# Substitutions in a minibinder against a cupin domain-containing protein

The target is a cupin domain-containing protein from Pseudomonadota.

Target sequence: MIIFDEAASVELAPWPELAELSFVRVLDGSPVHKGVHLFGDFNSPLQAGVWECSEGKFKYTYPGNEICVIVEGMVDIIDMSGHVTALKAGSVFFTIKGESVVWDIKKKIRKIFMVS

Starting binder sequence: SEDEAELRRLRREARRLLRRNSRTREGRQAARVYREMKRAVPDPGELKQMLAVFIALLKIAIAIARRRRR

Modelled complex:
Amino acid sequence: MIIFDEAASVELAPWPELAELSFVRVLDGSPVHKGVHLFGDFNSPLQAGVWECSEGKFKYTYPGNEICVIVEGMVDIIDMSGHVTALKAGSVFFTIKGESVVWDIKKKIRKIFMVS
Amino acid sequence: SEDEAELRRLRREARRLLRRNSRTREGRQAARVYREMKRAVPDPGELKQMLAVFIALLKIAIAIARRRRR
């Protein structure tokens, strides 16, 4: 088990552009994301890390079950039925593999995540 | 089994944290996440791993909430 208490101080690096990811469709704006893996990597069945993304709107289809906590920022998560869940600093969120949602980022998001 | 015993311990800890934070929006959100995760992850080994991380993330969420109230 990995302790994420250092998440606010961890250095982030550019990740592959959102528009280049097969499971992502950018809908509005030009969101730019950065991250670091604290465990595993993009190809690992279990991976965890810290992620940041600027304002913008994109559809994301989850390649694995994900649990996260929002450390900073604001986002509306819109599921395929149109239900909106507002997340902000202190929010915990869980999404099932294969589920699609829209991330409508209102203020740059920083989150700690684990995917399995 | 060892996984089942560990899972029971993790469930107790998660429920304690959720109960102590049941009156905030963030706490109620976390409780929904806990229930959905248990339903969606049937394998005890995988659930053990996810629940351990959930507890760690929930402690972070609680710390964030406390700082905002100061």

All structures and binding outcomes here come from computed models of the interface, not from measurements.

## E to Q at position 46 and F to I at position 54

Our model suggests that E to Q at position 46 and F to I at position 54 together greatly hinder recognition of the target. In the template, initially the starting design, both sit on helix 3: E46 hydrogen-bonds to target N65 and S116, and F54 packs against target I67 and V92. The variant has no reliable pose, and either substitution could be responsible.

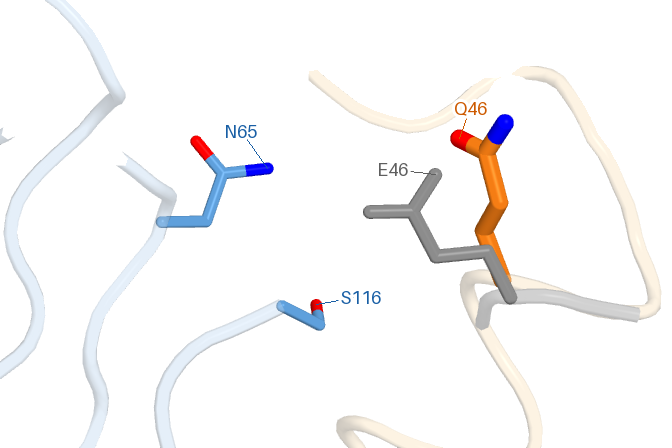
E to Q at position 46 near target N65 and S116, overlaid on the template's pose, with the old side chain gray, the new one orange and target residues blue. Here and below, any dashes link polar atoms that lie close in one sampled model; the text follows the consensus of the predictions, so the two can differ.

## R to Y at position 25

R to Y at position 25, on helix 2, likely makes a poorer binder than the template. Tyrosine keeps arginine's hydrogen bond to the backbone of target A86, and adds packing against K88 and a hydrogen bond to S91. Elsewhere, binder L57 loses target F4. The local gains do not explain the decline.

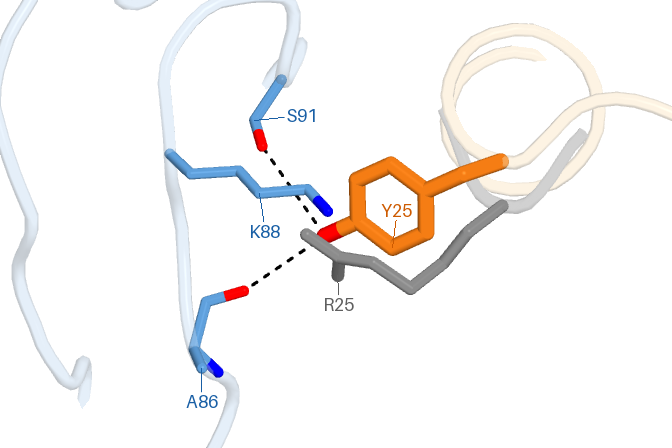
R to Y at position 25, with target A86, K88 and S91.

## M to L at position 50

The predicted effect of M to L at position 50 is strongly unfavorable. Methionine reaches from helix 3 to target I67, F94 and M114, whereas leucine only grazes F94, M114 and S116. Leucine is also hydrophobic but is shorter and branched, so it probably cannot fill the same space.

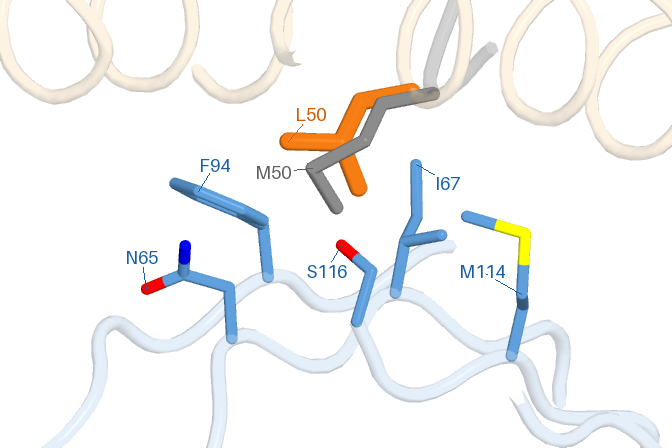
M to L at position 50, with target N65, I67, F94, M114 and S116.

## E to L at position 46

With E to L at position 46, the binder's modelled hold on the target is much weaker. Leucine cannot make glutamate's hydrogen bonds to target N65 and S116, and no dependable pose emerges. This substitution comes alone, suggesting that a hydrophobic side chain is a poor match for this polar spot.

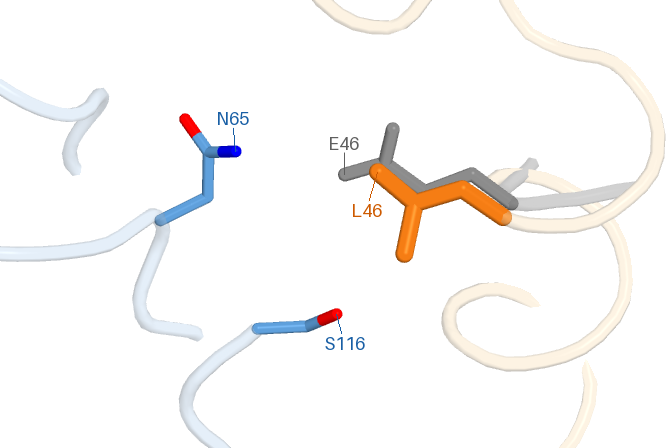
E to L at position 46, with target N65 and S116.

## E to I at position 36

Our model suggests that E to I at position 36 severely hinders recognition. Both side chains pack from helix 2 against target F94. However, binder Q29 loses its hydrogen bond to the backbone of target V92, and binder I60 loses target I112. The branched isoleucine may shift how the helices sit, with no new contact to compensate.

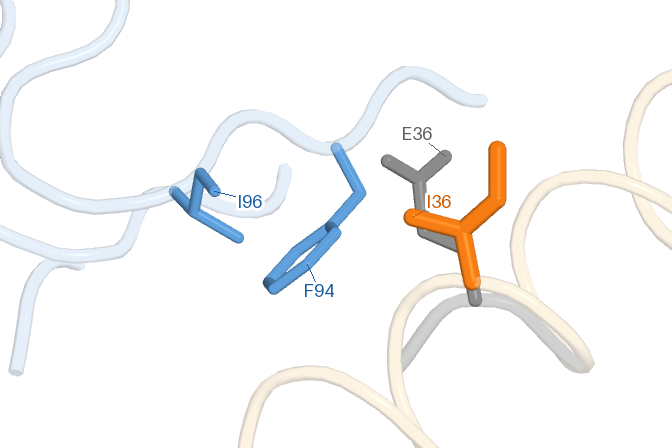
E to I at position 36, with target F94 and I96.

## E to I at position 26

E to I at position 26 likely gives a far poorer binder than the template. The glutamate, on helix 2, only brushes target K88, A89 and G90, yet the variant cannot be placed with confidence. Such light contact does not explain so large an effect.

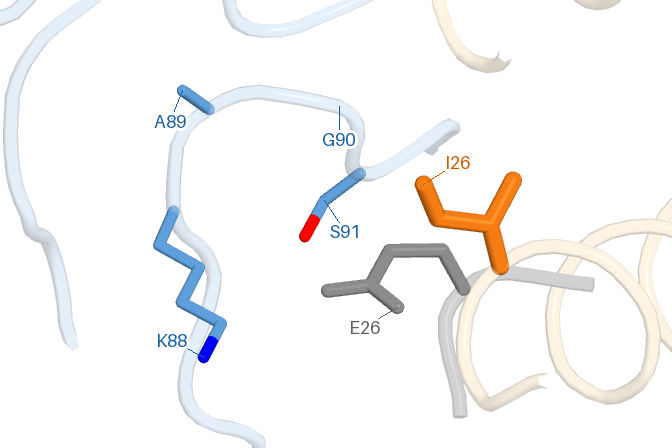
E to I at position 26, with target K88, A89, G90 and S91.

## A to L at position 40

For A to L at position 40, the computed effect on binding is very unfavorable. Alanine rests against target F94, while leucine meets I96 instead. Along the same helix, binder V33 loses target F93 and binder Q29 loses its bond to the target V92 backbone. The extra bulk may push helix 2 away from that strand.

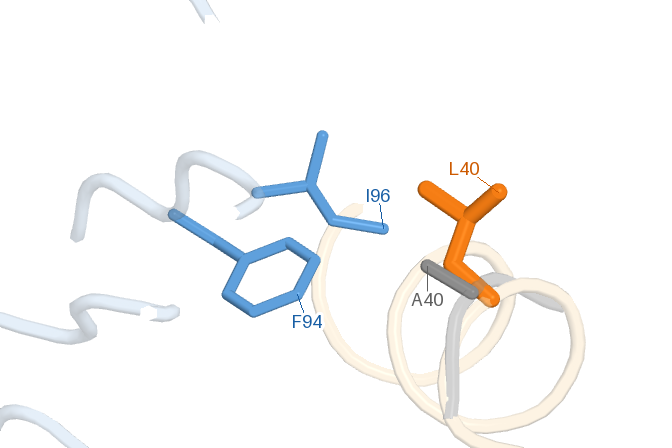
A to L at position 40, with target F94 and I96.

## E to R at position 36

In the variant with E to R at position 36, the binder's predicted hold is much stronger. Glutamate only packs against target F94. Arginine keeps that contact, hydrogen-bonds to the F94 backbone, packs against I96 and forms a salt bridge with E99. Its length and positive tip probably supply what both glutamate and isoleucine lack: a way to pair with the target's acidic side chain. This variant becomes the template.

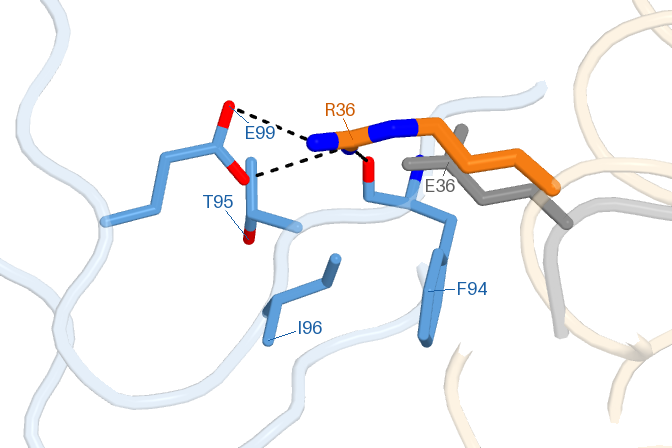
E to R at position 36, with target F94, T95, I96 and E99.

## A to Q at position 61

Our model suggests that A to Q at position 61 sharply hinders recognition. Alanine, on helix 3, lies against target G90, where the absence of a side chain allows a close approach. The variant yields no trustworthy pose, perhaps because glutamine's polar amide is hard to accommodate there.

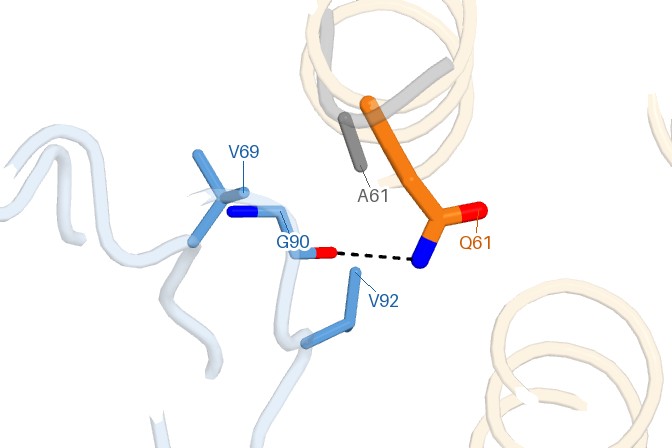
A to Q at position 61, with target V69, G90 and V92.

## V to A at position 33

V to A at position 33 likely makes a better binder than the template. Alanine still packs against target V92 and F93, and binder A30 now reaches V92 too. Binder Q29 trades its bond to the target V92 backbone for bonds to S91 and the A86 backbone. The smaller side chain plausibly lets helix 2 settle closer. The template now carries R36 and A33.

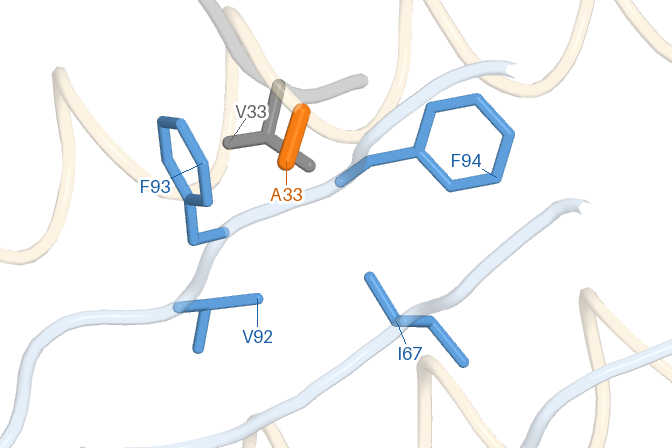
V to A at position 33, with target I67, V92, F93 and F94.

## A to E at position 61

The expected effect of A to E at position 61 is strongly unfavorable. Glutamate keeps alanine's contact with target G90 and extends to V92, while binder A30 loses V92. Even a new salt bridge between binder E26 and target K88 does not compensate. Placing a charge against this largely nonpolar surface probably costs more than the added contacts return.

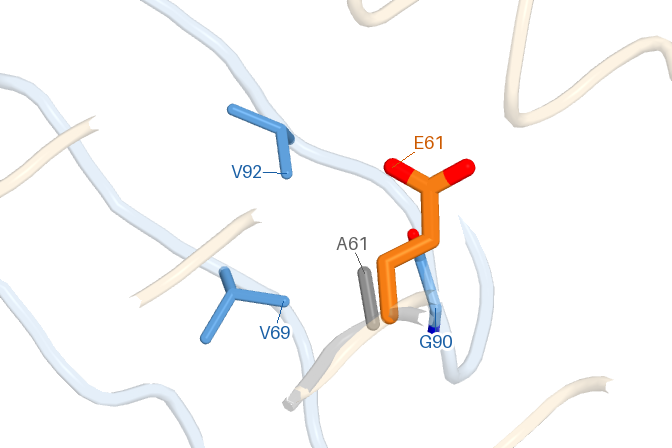
A to E at position 61, with target V69, G90 and V92.

## M to A at position 50

With M to A at position 50, the modelled hold is far weaker. Methionine's packing against target I67, F94 and M114 shrinks to a faint touch on M114, and binder E46 loses its hydrogen bond to target S116. As with leucine, the likely problem is unfilled space.

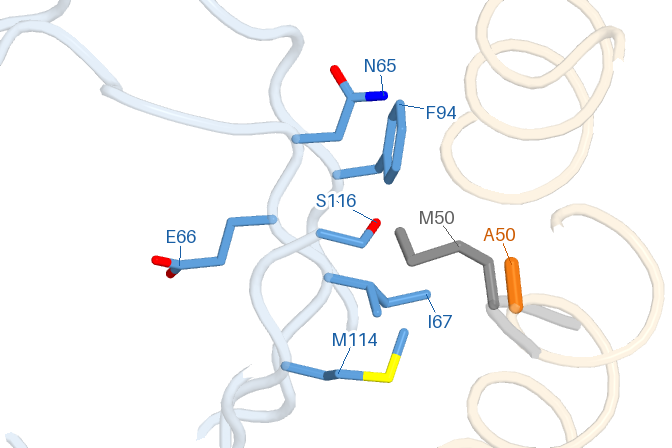
M to A at position 50, with target N65, E66, I67, F94, M114 and S116.

## F to K at position 54 and A to V at position 61

Our model suggests that F to K at position 54, with A to V at position 61, greatly hinders recognition. No reliable pose results. Lysine brings a charge where phenylalanine covers hydrophobic target I67 and V92, and valine adds a branch where alanine meets target G90. Either could do harm.

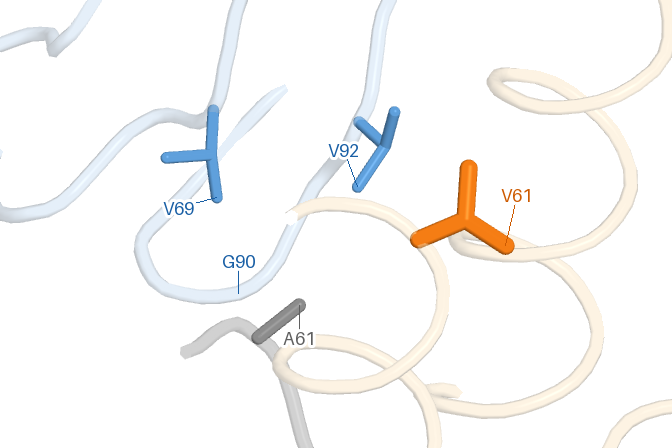
A to V at position 61 near target V69, G90 and V92, overlaid on the template's pose.

## E to A at position 26 and I to Y at position 64

E to A at position 26 and I to Y at position 64 likely give a poorer binder than the template. Glutamate packs against target G90, which alanine hardly reaches. On helix 3, isoleucine covers target V71, A89 and G90, but tyrosine keeps only V71. Both substitutions loosen contact around the target's A89 and G90, so both may contribute.

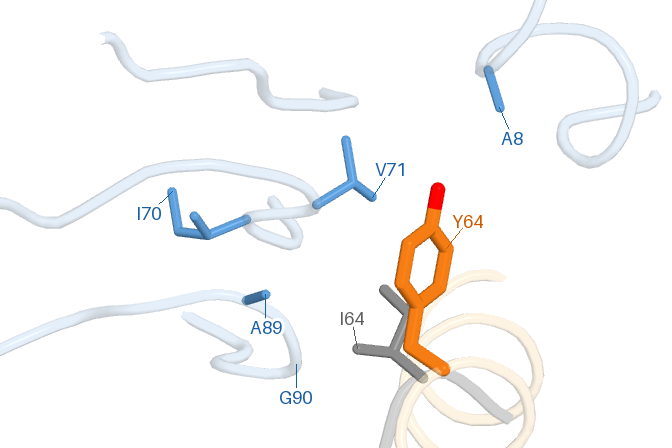
I to Y at position 64, with target A8, I70, V71, A89 and G90.

## A to L at position 61 and I to Y at position 64

Together, A to L at position 61 and I to Y at position 64 have a very unfavorable predicted effect. The original residues both touch target G90 from neighboring turns of helix 3, and the variant has no convincing pose. Enlarging both at once may crowd this spot.

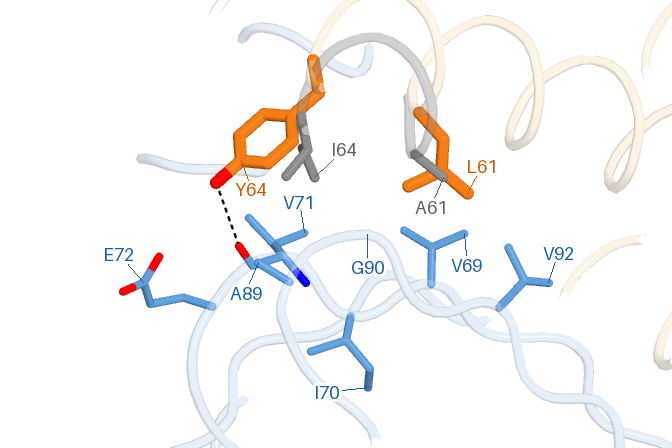
A to L at position 61 and I to Y at position 64, with target V69, V71, A89, G90 and V92.

## R to Y at position 25 and A to K at position 56

With R to Y at position 25 and A to K at position 56, the computed hold is essentially unchanged. Tyrosine keeps the bond to the target A86 backbone and packs against K88, removing arginine's like-charge pairing with that lysine. Binder K56 keeps alanine's contact with target F4 and adds M1. It may offset the cost seen earlier for tyrosine, but the template has also changed since then. Neither substitution is kept.

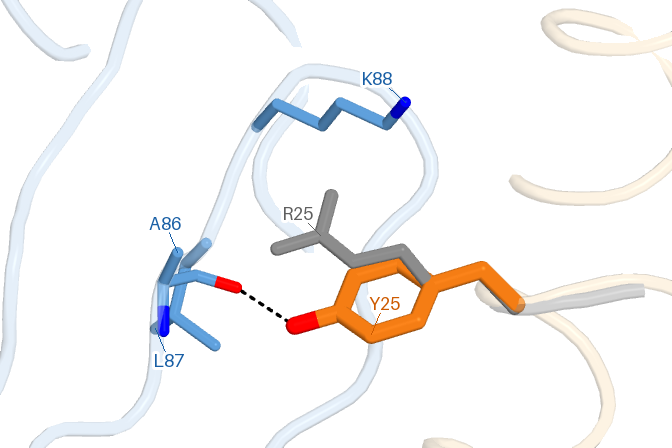
R to Y at position 25, with target A86, L87 and K88.

## M to F at position 50 and A to E at position 56

Our model suggests that M to F at position 50, with A to E at position 56, enhances recognition. Phenylalanine keeps methionine's contacts with target I67, F94 and M114 and extends to N65, E66 and S116, although binder E46 loses its bond to S116. Glutamate, like alanine, packs against target F4. A broad ring filling the space would fit the leucine and alanine results at position 50, but the pairing prevents assigning credit. Both substitutions enter the template.

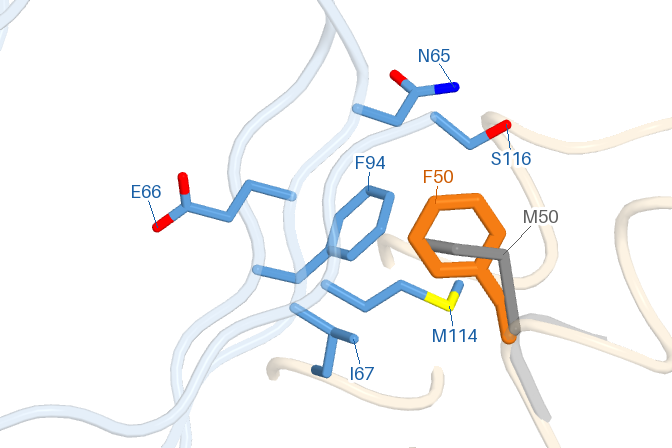
M to F at position 50, with target N65, E66, I67, F94, M114 and S116.

## Q to L at position 29 and A to M at position 61

The variant with Q to L at position 29 and A to M at position 61 is likely on par with the template. Leucine gives up glutamine's hydrogen bonds to target A86 and S91 and packs against T85. Methionine retains target G90 and adds V92. A flexible, nonpolar side chain therefore seems able to fit at position 61, though a gain and a loss could be cancelling. The template stays as it is.

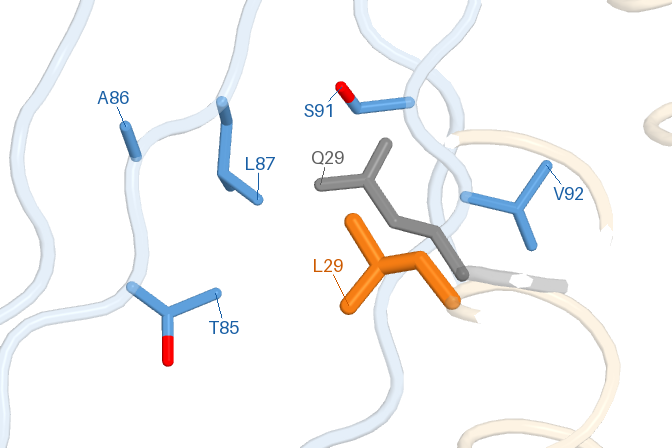
Q to L at position 29, with target T85, A86, L87, S91 and V92.

## A to M at position 40 and F to M at position 54

The predicted effect of A to M at position 40 and F to M at position 54 is strongly unfavorable. Binder M40 keeps target I96 but loses F94, and binder M54 keeps target I67 but loses V92. Binder A33 also leaves target V92 and F93. This resembles the result for leucine at position 40, so bulk may again displace helix 2, though losing the ring at 54 could matter too.

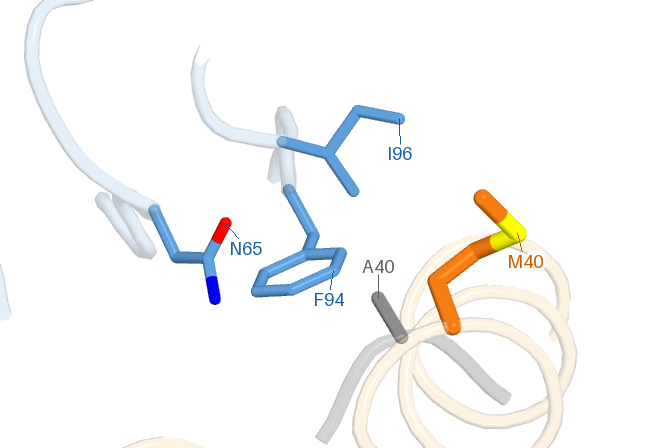
A to M at position 40, with target N65, F94 and I96.

## What this target wants from a binder

The best design carries A33, R36, F50 and E56. It has a confidently modelled interface and is predicted to bind far better than the starting design.

Final binder sequence: SEDEAELRRLRREARRLLRRNSRTREGRQAARAYRRMKRAVPDPGELKQFLAVFIELLKIAIAIARRRRR

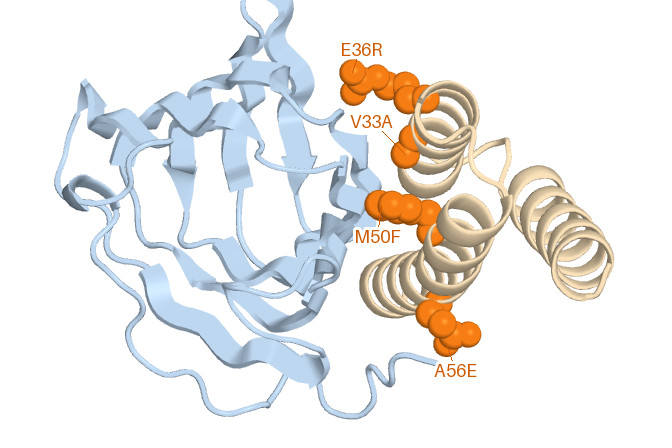
The final complex, with the target pale blue, the binder pale orange and side chains that differ from the start as orange spheres.

On helix 3, the predictions favor large hydrophobic side chains against the target's strands. Binder F50 covers target I67, F94 and M114, binder F54 covers I67 and V92, and binder I64 meets V71, A89 and G90. Support for these particular residues comes from paired substitutions. Binder V53, L57 and I60 extend the surface to target F4 but are never varied.

On helix 2, the predictions favor alanine at positions 33 and 40, close against target V92 to F94, and arginine at 36 to reach target E99. Binder R25 and Q29 add hydrogen bonds around target S91.

The models disfavor leucine or alanine at binder position 50, added bulk at 40, isoleucine at 26 or 36, and leucine at 46. At position 61, facing target G90, they favor keeping alanine and avoiding glutamine or glutamate, with methionine tolerated in one pairing.